The target was the gliding motility lipoprotein GldH from a Bacteroidota bacterium.

Target sequence: MFEKNISIVKSSWKNSDKIKLEVDIQDTSATYNVYINVRHSTIYPYSNLWVMVTTTSPGGNSQKQRVEIPLADEEGAWHGEGMGDVWDLKYLAQQNAIFNQKGKYSLEFEQIMRQDPLDGIMAMGLRVEQTTPIN

Starting binder sequence: MLKEILEKVKKKYEEKKKEGYAAGLKAVAFSADPIYDLLNEEEKKEYIKHETDLVNAYKALFDESASVIEKNKNAEDKVQEFFAFLEKVIAKQ

The two are predicted to dock like this:
């Protein structure tokens, strides 16, 4: 299981400040659940967070993907776990993912909201956990 | 499509504003989000100016040193300016 979170200085996320993480995958026969972790202020002004996720495989192939992370429901209730003025969400971005190469995968998060800097996101992270085999 | 979304936004705003202006402004932000992609490039630039004003009005609501009446009036004013902008966009169609 891999999990790492990167704090965002003063909760002020510039588009140009990409959050970078690496995960080492050694078992290409397993499946994985991939979570994007978001820590945000209770007063974050949006219901969602749009990010560009750039994944680079060990072979150097890169792909970009726009991901919408819903942070609240239509009624404004925050998802995830609240503690004081802070909310933590583990957003299941991909279930039963397969990594077809052994080695280090790099992921970058770039905020692509319409505000720059984006205020109220306190940390971004990645959690990668191997799923339980069906048999 | 824009007209229908705007009417939904207005309705949600009035409903949630009864709980406070912070809830009202969140309702505008949540329900107006689909509108941006329906706009041309010049309208998108103006939308962002209004969105920024709404975000600033929202943040100001949590400044306990400022007048509650003035903060609420500012929030209301920025919402109505945003609605007026969108009504102008609809009228061009």
């Amino acid at each position: 299981m891999f999990e790492k979170n990167i704090s965002i200085v003063k909760s002020s996320w510039k588009n140009s400040d990409k959050i970078k993480l690496e995960v080492d995958i050694q078992d290409t026969s397993a499946t994985y659940n991939v979570y994007i972790n978001v820590r945000h202020s209770t007063i974050y002004p949006y219901s969602n967070l749009w990010v560009m996720v750039t994944t680079t495989s060990p072979g150097g192939n890169s792909q970009k993907q726009r991901v919408e992370i819903p942070l609240a429901d239509e009624e404004g209730a925050w998802h995830g776990e609240g503690m004081g003025d802070v909310w933590d969400l583990k957003y299941l971005a991909q279930q039963n993912a397969i990594f077809n190469q052994k080695g280090k995968y790099s992921l970058e998060f770039e905020q692509i909201m319409r505000q720059d800097p984006l205020d109220g996101i306190m940390a971004m992270g990645l959690r990668v956990e191997q799923t339980t085999p069906i048999n | 499509m824009l007209k229908e979304i705007l009417e939904k936004v207005k309705k949600k705003y009035e409903e949630k504003k009864k709980e406070g202006y912070a809830a009202g402004l969140k309702a505008v932000a949540f329900s107006a989000d689909p509108i941006y992609d329906l706009l041309n490039e010049e309208e998108k630039k103006e939308y962002i100016k209004h969105e920024t004003d709404l975000v600033n009005a929202y943040k100001a609501l949590f400044d306990e040193s400022a007048s509650v009446i003035e903060k609420n009036k500012n929030a209301e004013d920025k919402v109505q300016e945003f609605f007026a902008f969108l009504e102008k966009v609809i009228a061009k169609q």

All structures and effects on binding described here were computed predictions, not measurements.

The first variant combined Tyr36 to Gln with Val55 to Ile, which amounted to a loss for predicted binding. In the starting design, the binder's Tyr36 on helix 2 lay against the target's Arg114, and its Val55 on helix 3 against the target's Tyr46. The variant could not be placed reliably on the target, so its contacts offered no explanation. The starting design remained the reference.

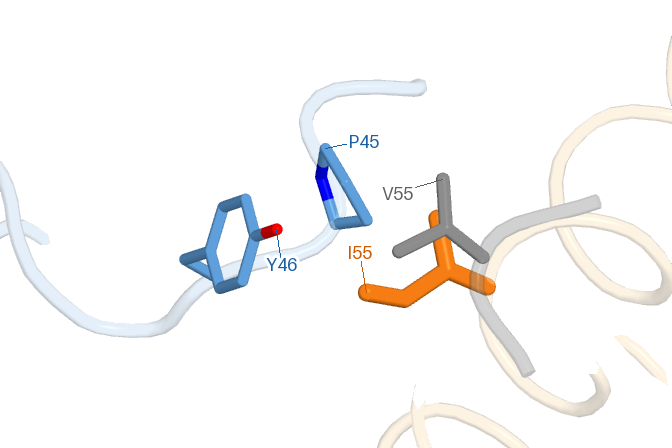
Val55 to Ile beside the target's Pro45 and Tyr46, with the old side chain gray, the new one orange and target residues blue. Here and below, any dashes link polar atoms that lie close in one sampled model; some don't hold up in repeat predictions, and the text doesn't count them.

For Lys26 to Arg with Ala29 to Ile, both on helix 2, the predicted binding outlook was strongly positive. Lys26 had only grazed the target's Gly76 and Trp78, whereas arginine rested on both and hydrogen-bonded to the Gly76 backbone. Ala29 had scarcely reached the target's Pro45, while isoleucine packed against its Tyr46. Both larger side chains probably filled underused space, although their contributions could not be separated. This variant became the reference.

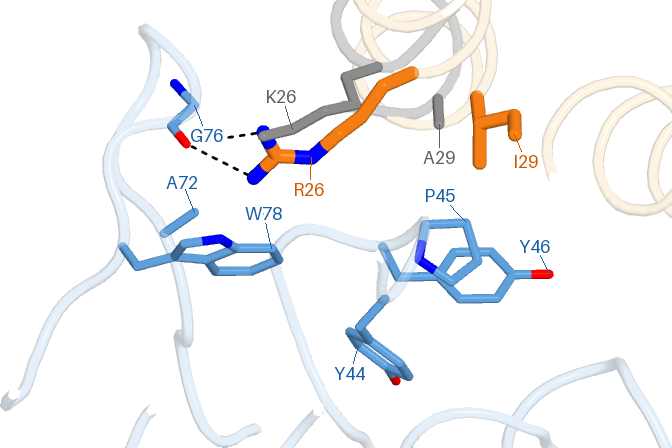
Lys26 to Arg and Ala29 to Ile, with target residues including Tyr46, Gly76 and Trp78.

When Ile29 to Leu and Glu51 to Lys were applied, binding was expected to go down. Leucine lost the contact with the target's Tyr46 and only brushed Pro45. On helix 3, Glu51 had lain against Tyr46 and formed a salt bridge with the target's Arg114, but lysine found no lasting partner. The binder shifted, and its Asp33 and Tyr36 also lost Arg114, plausibly because a positive charge now faced the arginine. Neither edit was kept.

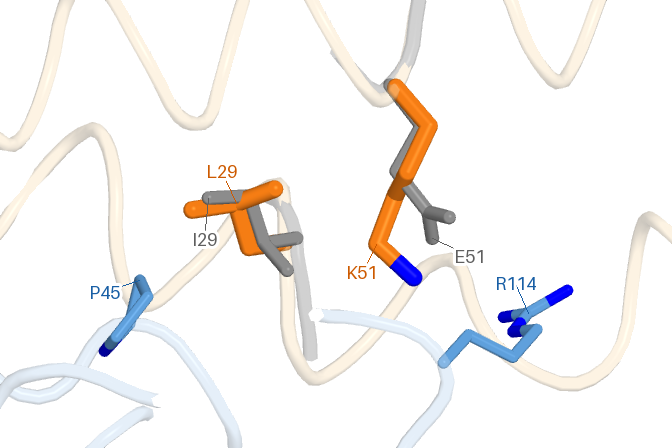
Glu51 to Lys and Ile29 to Leu near the target's Pro45 and Arg114, with the old binder laid onto the new pose.

With Thr52 to Leu and Val55 to Asn on helix 3, the modelled binder held the target less firmly. Leucine replaced a hydrogen bond to the target's Gln115 with simple packing. Asparagine touched the target's Pro45 and hydrogen-bonded to its Tyr46, both of which valine had only skimmed. The new contacts may not have repaid the lost bond and the cost of stripping water from an amide. The reference stood.

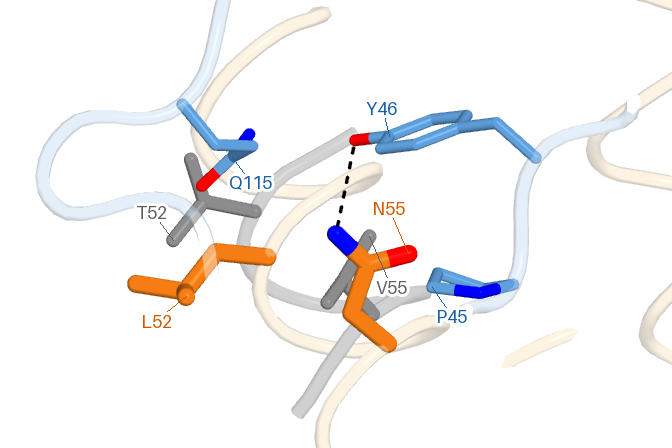
Val55 to Asn and Thr52 to Leu, with the target's Pro45, Tyr46 and Gln115.

Tyr36 to Phe and Tyr58 to His were tried together, and computed binding rose sharply. Phenylalanine still lay on the target's Arg114. Histidine on helix 3, like tyrosine before it, covered the target's Ile43 and Pro45 and hydrogen-bonded to the Ile43 backbone. The new contacts arose elsewhere: the binder's Lys16 engaged the target's Glu75, and its Arg26 bonded to Ser47. The smaller rings may have let the binder settle differently, but the edited sites alone did not explain the gain. Both edits entered the reference.

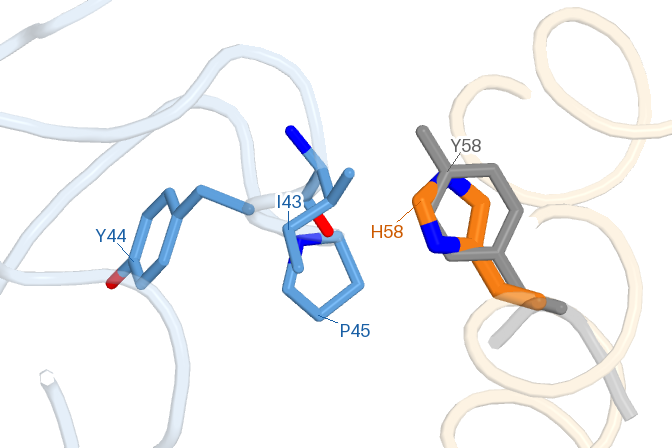
Tyr58 to His beside the target's Ile43, Tyr44 and Pro45.

Ala22 to Ile, Ala32 to Met and the reversal Phe36 to Tyr, all on helix 2, were together a gain for predicted binding. Position 22 had no stable target contact before or after, Met32 just reached the target's Arg114, and Tyr36 covered that arginine as phenylalanine had. The binder's Asp33 gained hydrogen bonds to the target's Asn48 and Trp50 and its Ile29 reached Pro45, although its Arg26 and His58 each lost a hydrogen bond. The benefit therefore seemed indirect, perhaps from a reseating of helix 2. All three edits passed into the reference.

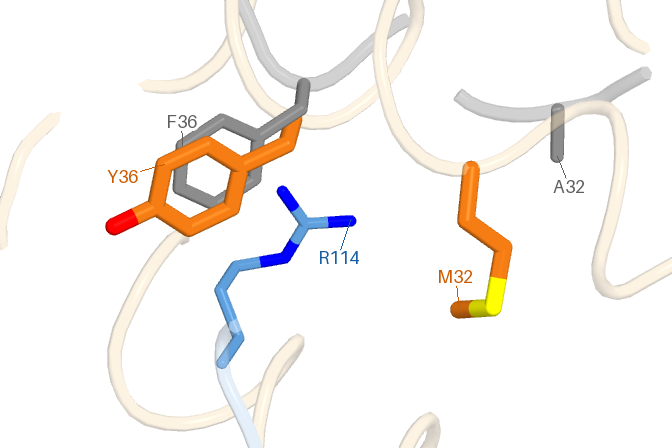
Phe36 to Tyr and Ala32 to Met near the target's Arg114.

The computed outlook for Tyr36 to Arg with Val55 to Thr was strongly negative. Arg36 put a like charge beside the target's Arg114, where a ring had rested. Valine had by now been touching the target's Pro45, Tyr46 and Gln115, and the more polar threonine retained only Tyr46. The binder's Asp33 and Glu51 also lost hydrogen bonds. Repulsion and thinner packing were both plausible causes, and the edits were discarded.

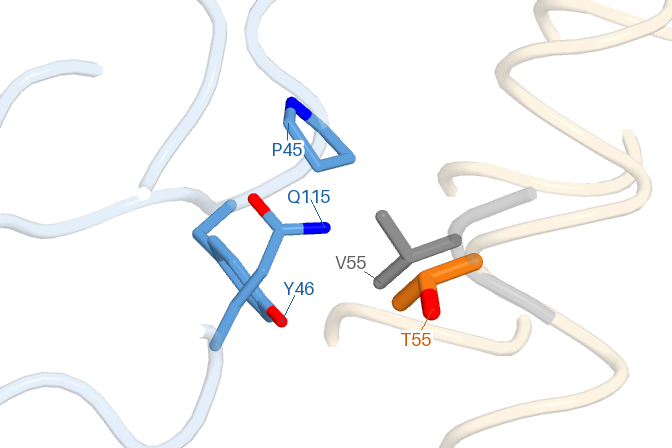
Val55 to Thr, with the target's Pro45, Tyr46 and Gln115.

Once Ile29 to Tyr and Tyr36 to Phe were introduced, binding was predicted to fall steeply. Both residues kept their target partners, Pro45 and Tyr46 for position 29 and Arg114 for position 36, so the contacts explained little. Because Phe36 had appeared in an earlier reference, suspicion fell on a ring too bulky for position 29, though this was not isolated. The reference was unchanged.

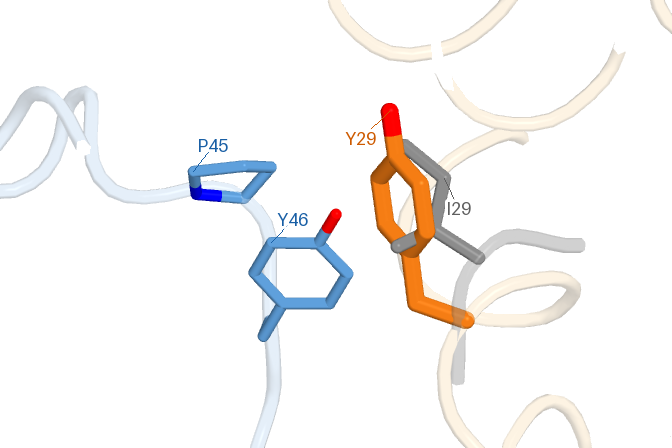
Ile29 to Tyr beside the target's Pro45 and Tyr46.

Carrying Tyr36 to Leu and Phe62 to Tyr, the binder was modelled as holding the target less firmly. Leucine still touched the target's Arg114, and position 62 on helix 3 still met its Ile43, but the binder's Asp33 lost its hydrogen bond to Trp50. Leucine lacks the flat aromatic face that suits an arginine, and a hydroxyl offers little to an isoleucine, so either edit might have been responsible. Neither was retained.

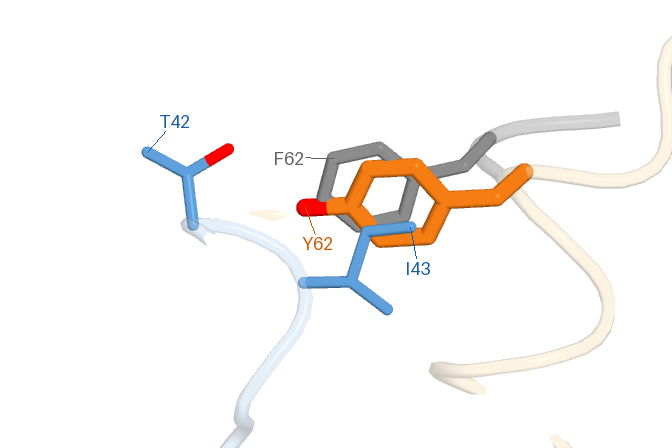
Phe62 to Tyr near the target's Thr42 and Ile43.

Lys16 to Tyr, Tyr36 to Phe and Val55 to Leu were tested next, and modelled binding dropped markedly. From helix 1, Lys16 had held the target's Glu75 through packing, a salt bridge and a backbone hydrogen bond, whereas tyrosine made only a hydrogen bond. Phe36 nearly lost the target's Arg114, and Leu55 kept Pro45 and Tyr46 but not Gln115. The binder's Lys12 also released Glu75, and its Asp33 stopped bonding to Asn48 and Trp50. The weakened charge pairing probably contributed, and the reference stayed.

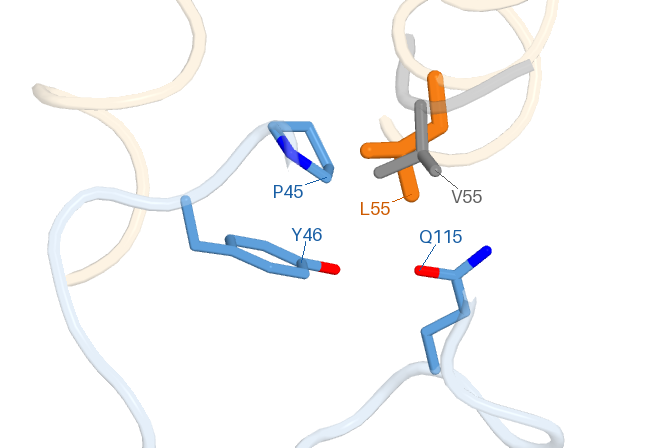
Val55 to Leu, with the target's Pro45, Tyr46 and Gln115.

Taken together, Lys12 to Asn, Glu51 to Trp and Thr52 to His were a large loss for predicted binding. The original residues had supplied a salt bridge from helix 1 to the target's Glu75, another from helix 3 to its Arg114, and hydrogen bonds to its Tyr46 and Gln115. No dependable binding arrangement emerged, perhaps because two charges were removed while two rings were added. The variant was set aside.

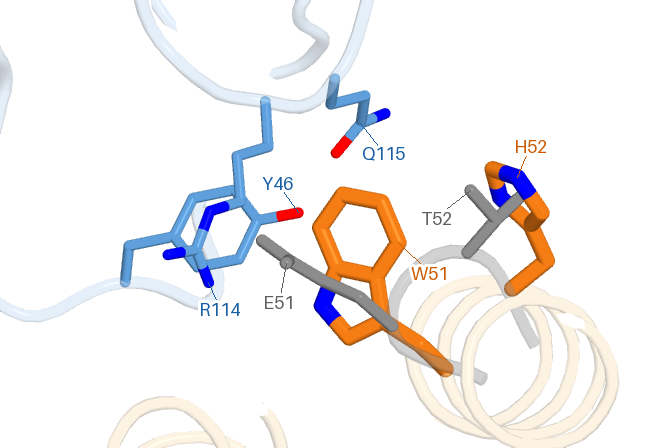
Glu51 to Trp and Thr52 to His, with the target's Tyr46, Arg114 and Gln115.

For Ile48 to Asp with Phe62 to Met, both on helix 3, the predicted outlook was negative. The binder's Ile48 had lightly touched the target's Arg114 and Gln115, and aspartate only grazed Arg114, forming no salt bridge. Methionine preserved the contact with the target's Ile43, though a flexible chain may cover it less well than a ring. These small differences did not clearly explain the result, and neither edit was kept.

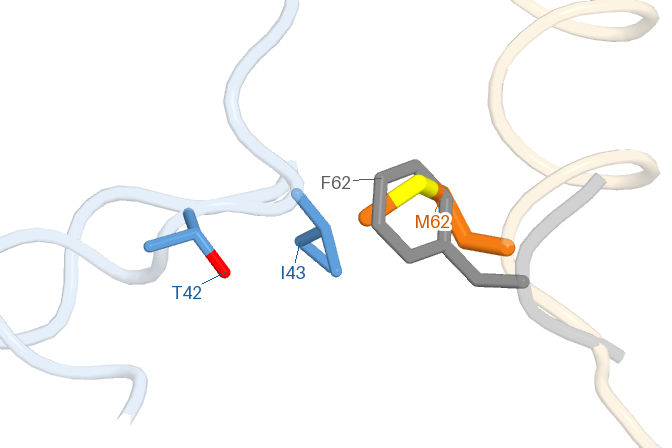
Phe62 to Met near the target's Thr42 and Ile43.

If Lys12 to Asp and Glu51 to Arg were both made, binding was expected to go down substantially. Each reversed the charge of a salt-bridging residue, the first opposite the target's Glu75 and the second opposite its Arg114. The variant's position on the target was uncertain, so repulsion at these sites was only an inference, albeit one consistent with the earlier Lys51 variant. The reference remained.

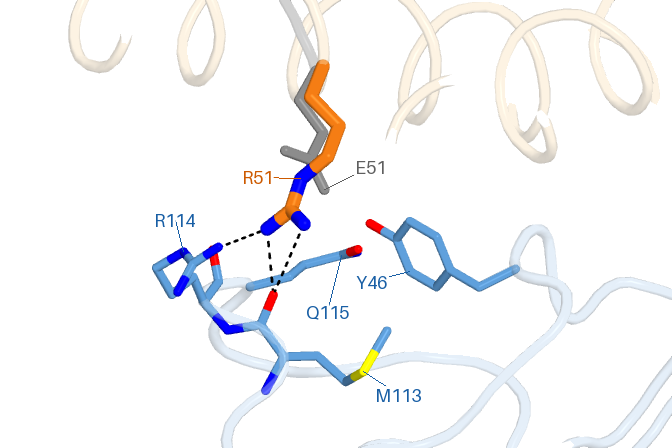
Glu51 to Arg, with the target's Tyr46, Met113, Arg114 and Gln115.

With Ile29 to Leu, Phe30 to Leu and His58 to Met, the predicted hold on the target was much looser. Leu29 again lost the target's Tyr46, and Met58 lost its Pro45. On helix 2, Phe30 had spanned the target's Tyr46, Ser47, Ala72 and Gly76, but leucine reached only the first two. The binder's Lys16 and Arg26 also lost contacts with Glu75 and Gly76, respectively. Shape evidently mattered as well as hydrophobicity in these predictions, and the edits were dropped.

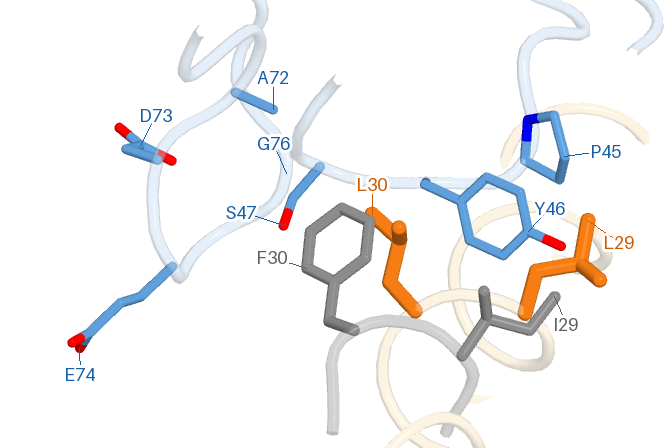
Phe30 to Leu and Ile29 to Leu, with target residues including Pro45, Tyr46, Ser47, Ala72 and Gly76.

Lys16 to Arg was tried with Tyr36 to Glu, and computed binding declined steeply. Despite keeping the charge, arginine hardly reached the target's Glu75, which lysine had held closely. Glu36 traded packing on the target's Arg114 for a salt bridge, but the binder's Asp33 lost its own bridge to that residue and its bond to Trp50. The new acid may simply have competed with an existing partner. The reference was retained.

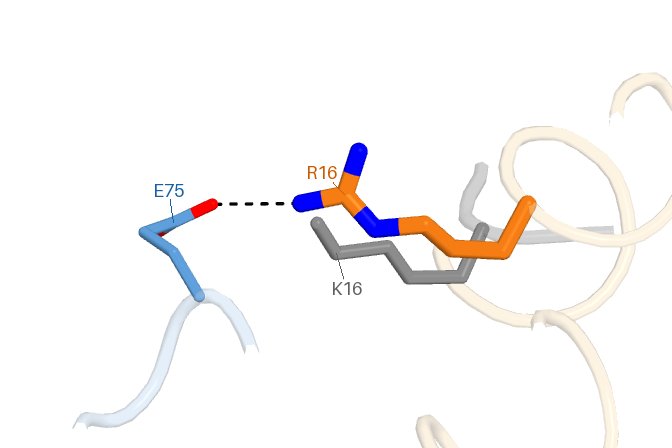
Lys16 to Arg beside the target's Glu75.

Arg26 to Trp with Phe30 to His represented a large loss for modelled binding. Tryptophan gave up the target's Trp78 and the bond to the Gly76 backbone, instead bonding to the Pro45 backbone and lying on Ser47, Ala72 and Gly76. Histidine touched and hydrogen-bonded to Ser47 alone among phenylalanine's four partners. Tryptophan thus took over part of the Phe30 site, apparently a poor substitute for the original pair. Neither edit went forward.

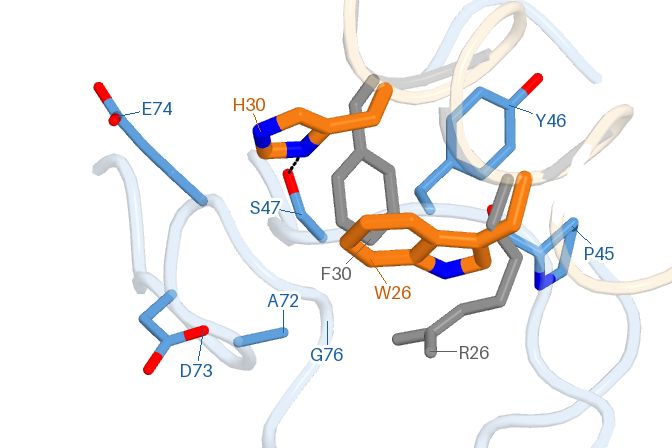
Arg26 to Trp and Phe30 to His, with target residues including Pro45, Ser47, Ala72 and Gly76.

The outlook computed for Asp33 to Glu with Lys59 to Ser was negative. On helix 2, the longer glutamate kept the hydrogen bonds to the target's Asn48 and Trp50 and added packing on Trp50, but lost the salt bridge to Arg114 while staying near the like-charged Glu68. On helix 3, serine could not replace the bridge from Lys59 to the target's Asp119. Losing both ion pairs was the likely cause, and the reference stood.

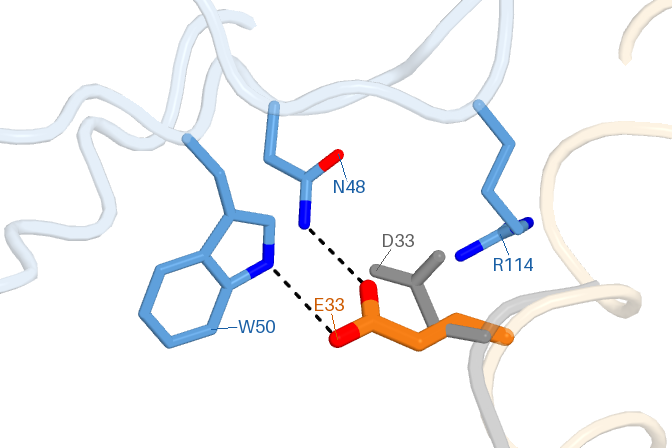
Asp33 to Glu, with the target's Asn48, Trp50 and Arg114.

The best design overall was therefore the sixth variant, which had a confidently modelled interface and far better predicted binding than the start. It carried Ala22 to Ile, Lys26 to Arg, Ala29 to Ile, Ala32 to Met and Tyr58 to His.

Final binder sequence: MLKEILEKVKKKYEEKKKEGYIAGLRAVIFSMDPIYDLLNEEEKKEYIKHETDLVNAHKALFDESASVIEKNKNAEDKVQEFFAFLEKVIAKQ

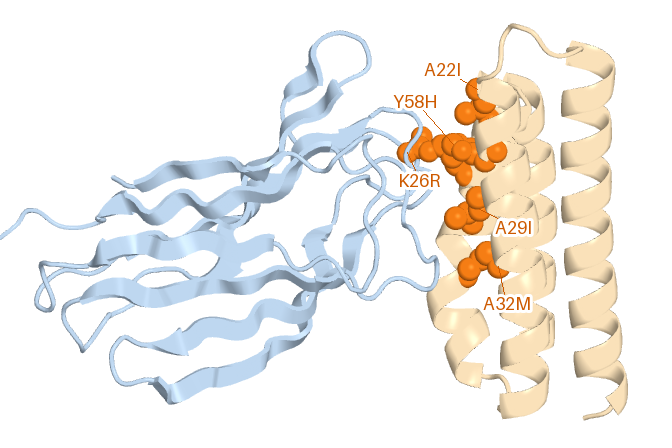
The final complex, with the target pale blue, the binder pale orange and side chains that differ from the start as orange spheres.

Since every variant combined edits, preferences at single positions remained inferences. The predictions favored close-fitting cover of the target's loop from Ile43 to Ser47, provided by the binder's Ile29, Phe30, Val55, His58 and Phe62. They favored branched aliphatic side chains at 29 and 55, and rings at 30, 58 and 62. Beside these, the binder's Arg26 reached the target's Gly76 backbone and Trp78.

Around this core, the predictions favored matched charges: binder lysines at 12 and 16 for the target's Glu75 and at 59 for its Asp119, and Asp33 and Glu51 for its Arg114. That arginine was best accompanied by an aromatic residue at binder position 36, and the target's Gln115 by the small hydrogen-bonding Thr52. They disfavored reversed charges, an extra charge at 36, a bulky ring at 29, and smaller or more polar residues at 30. Even variants with conservative edits, such as leucine at 29, arginine at 16 or glutamate at 33, were predicted to bind less well, suggesting that this target required the right reach and shape as well as the right chemistry.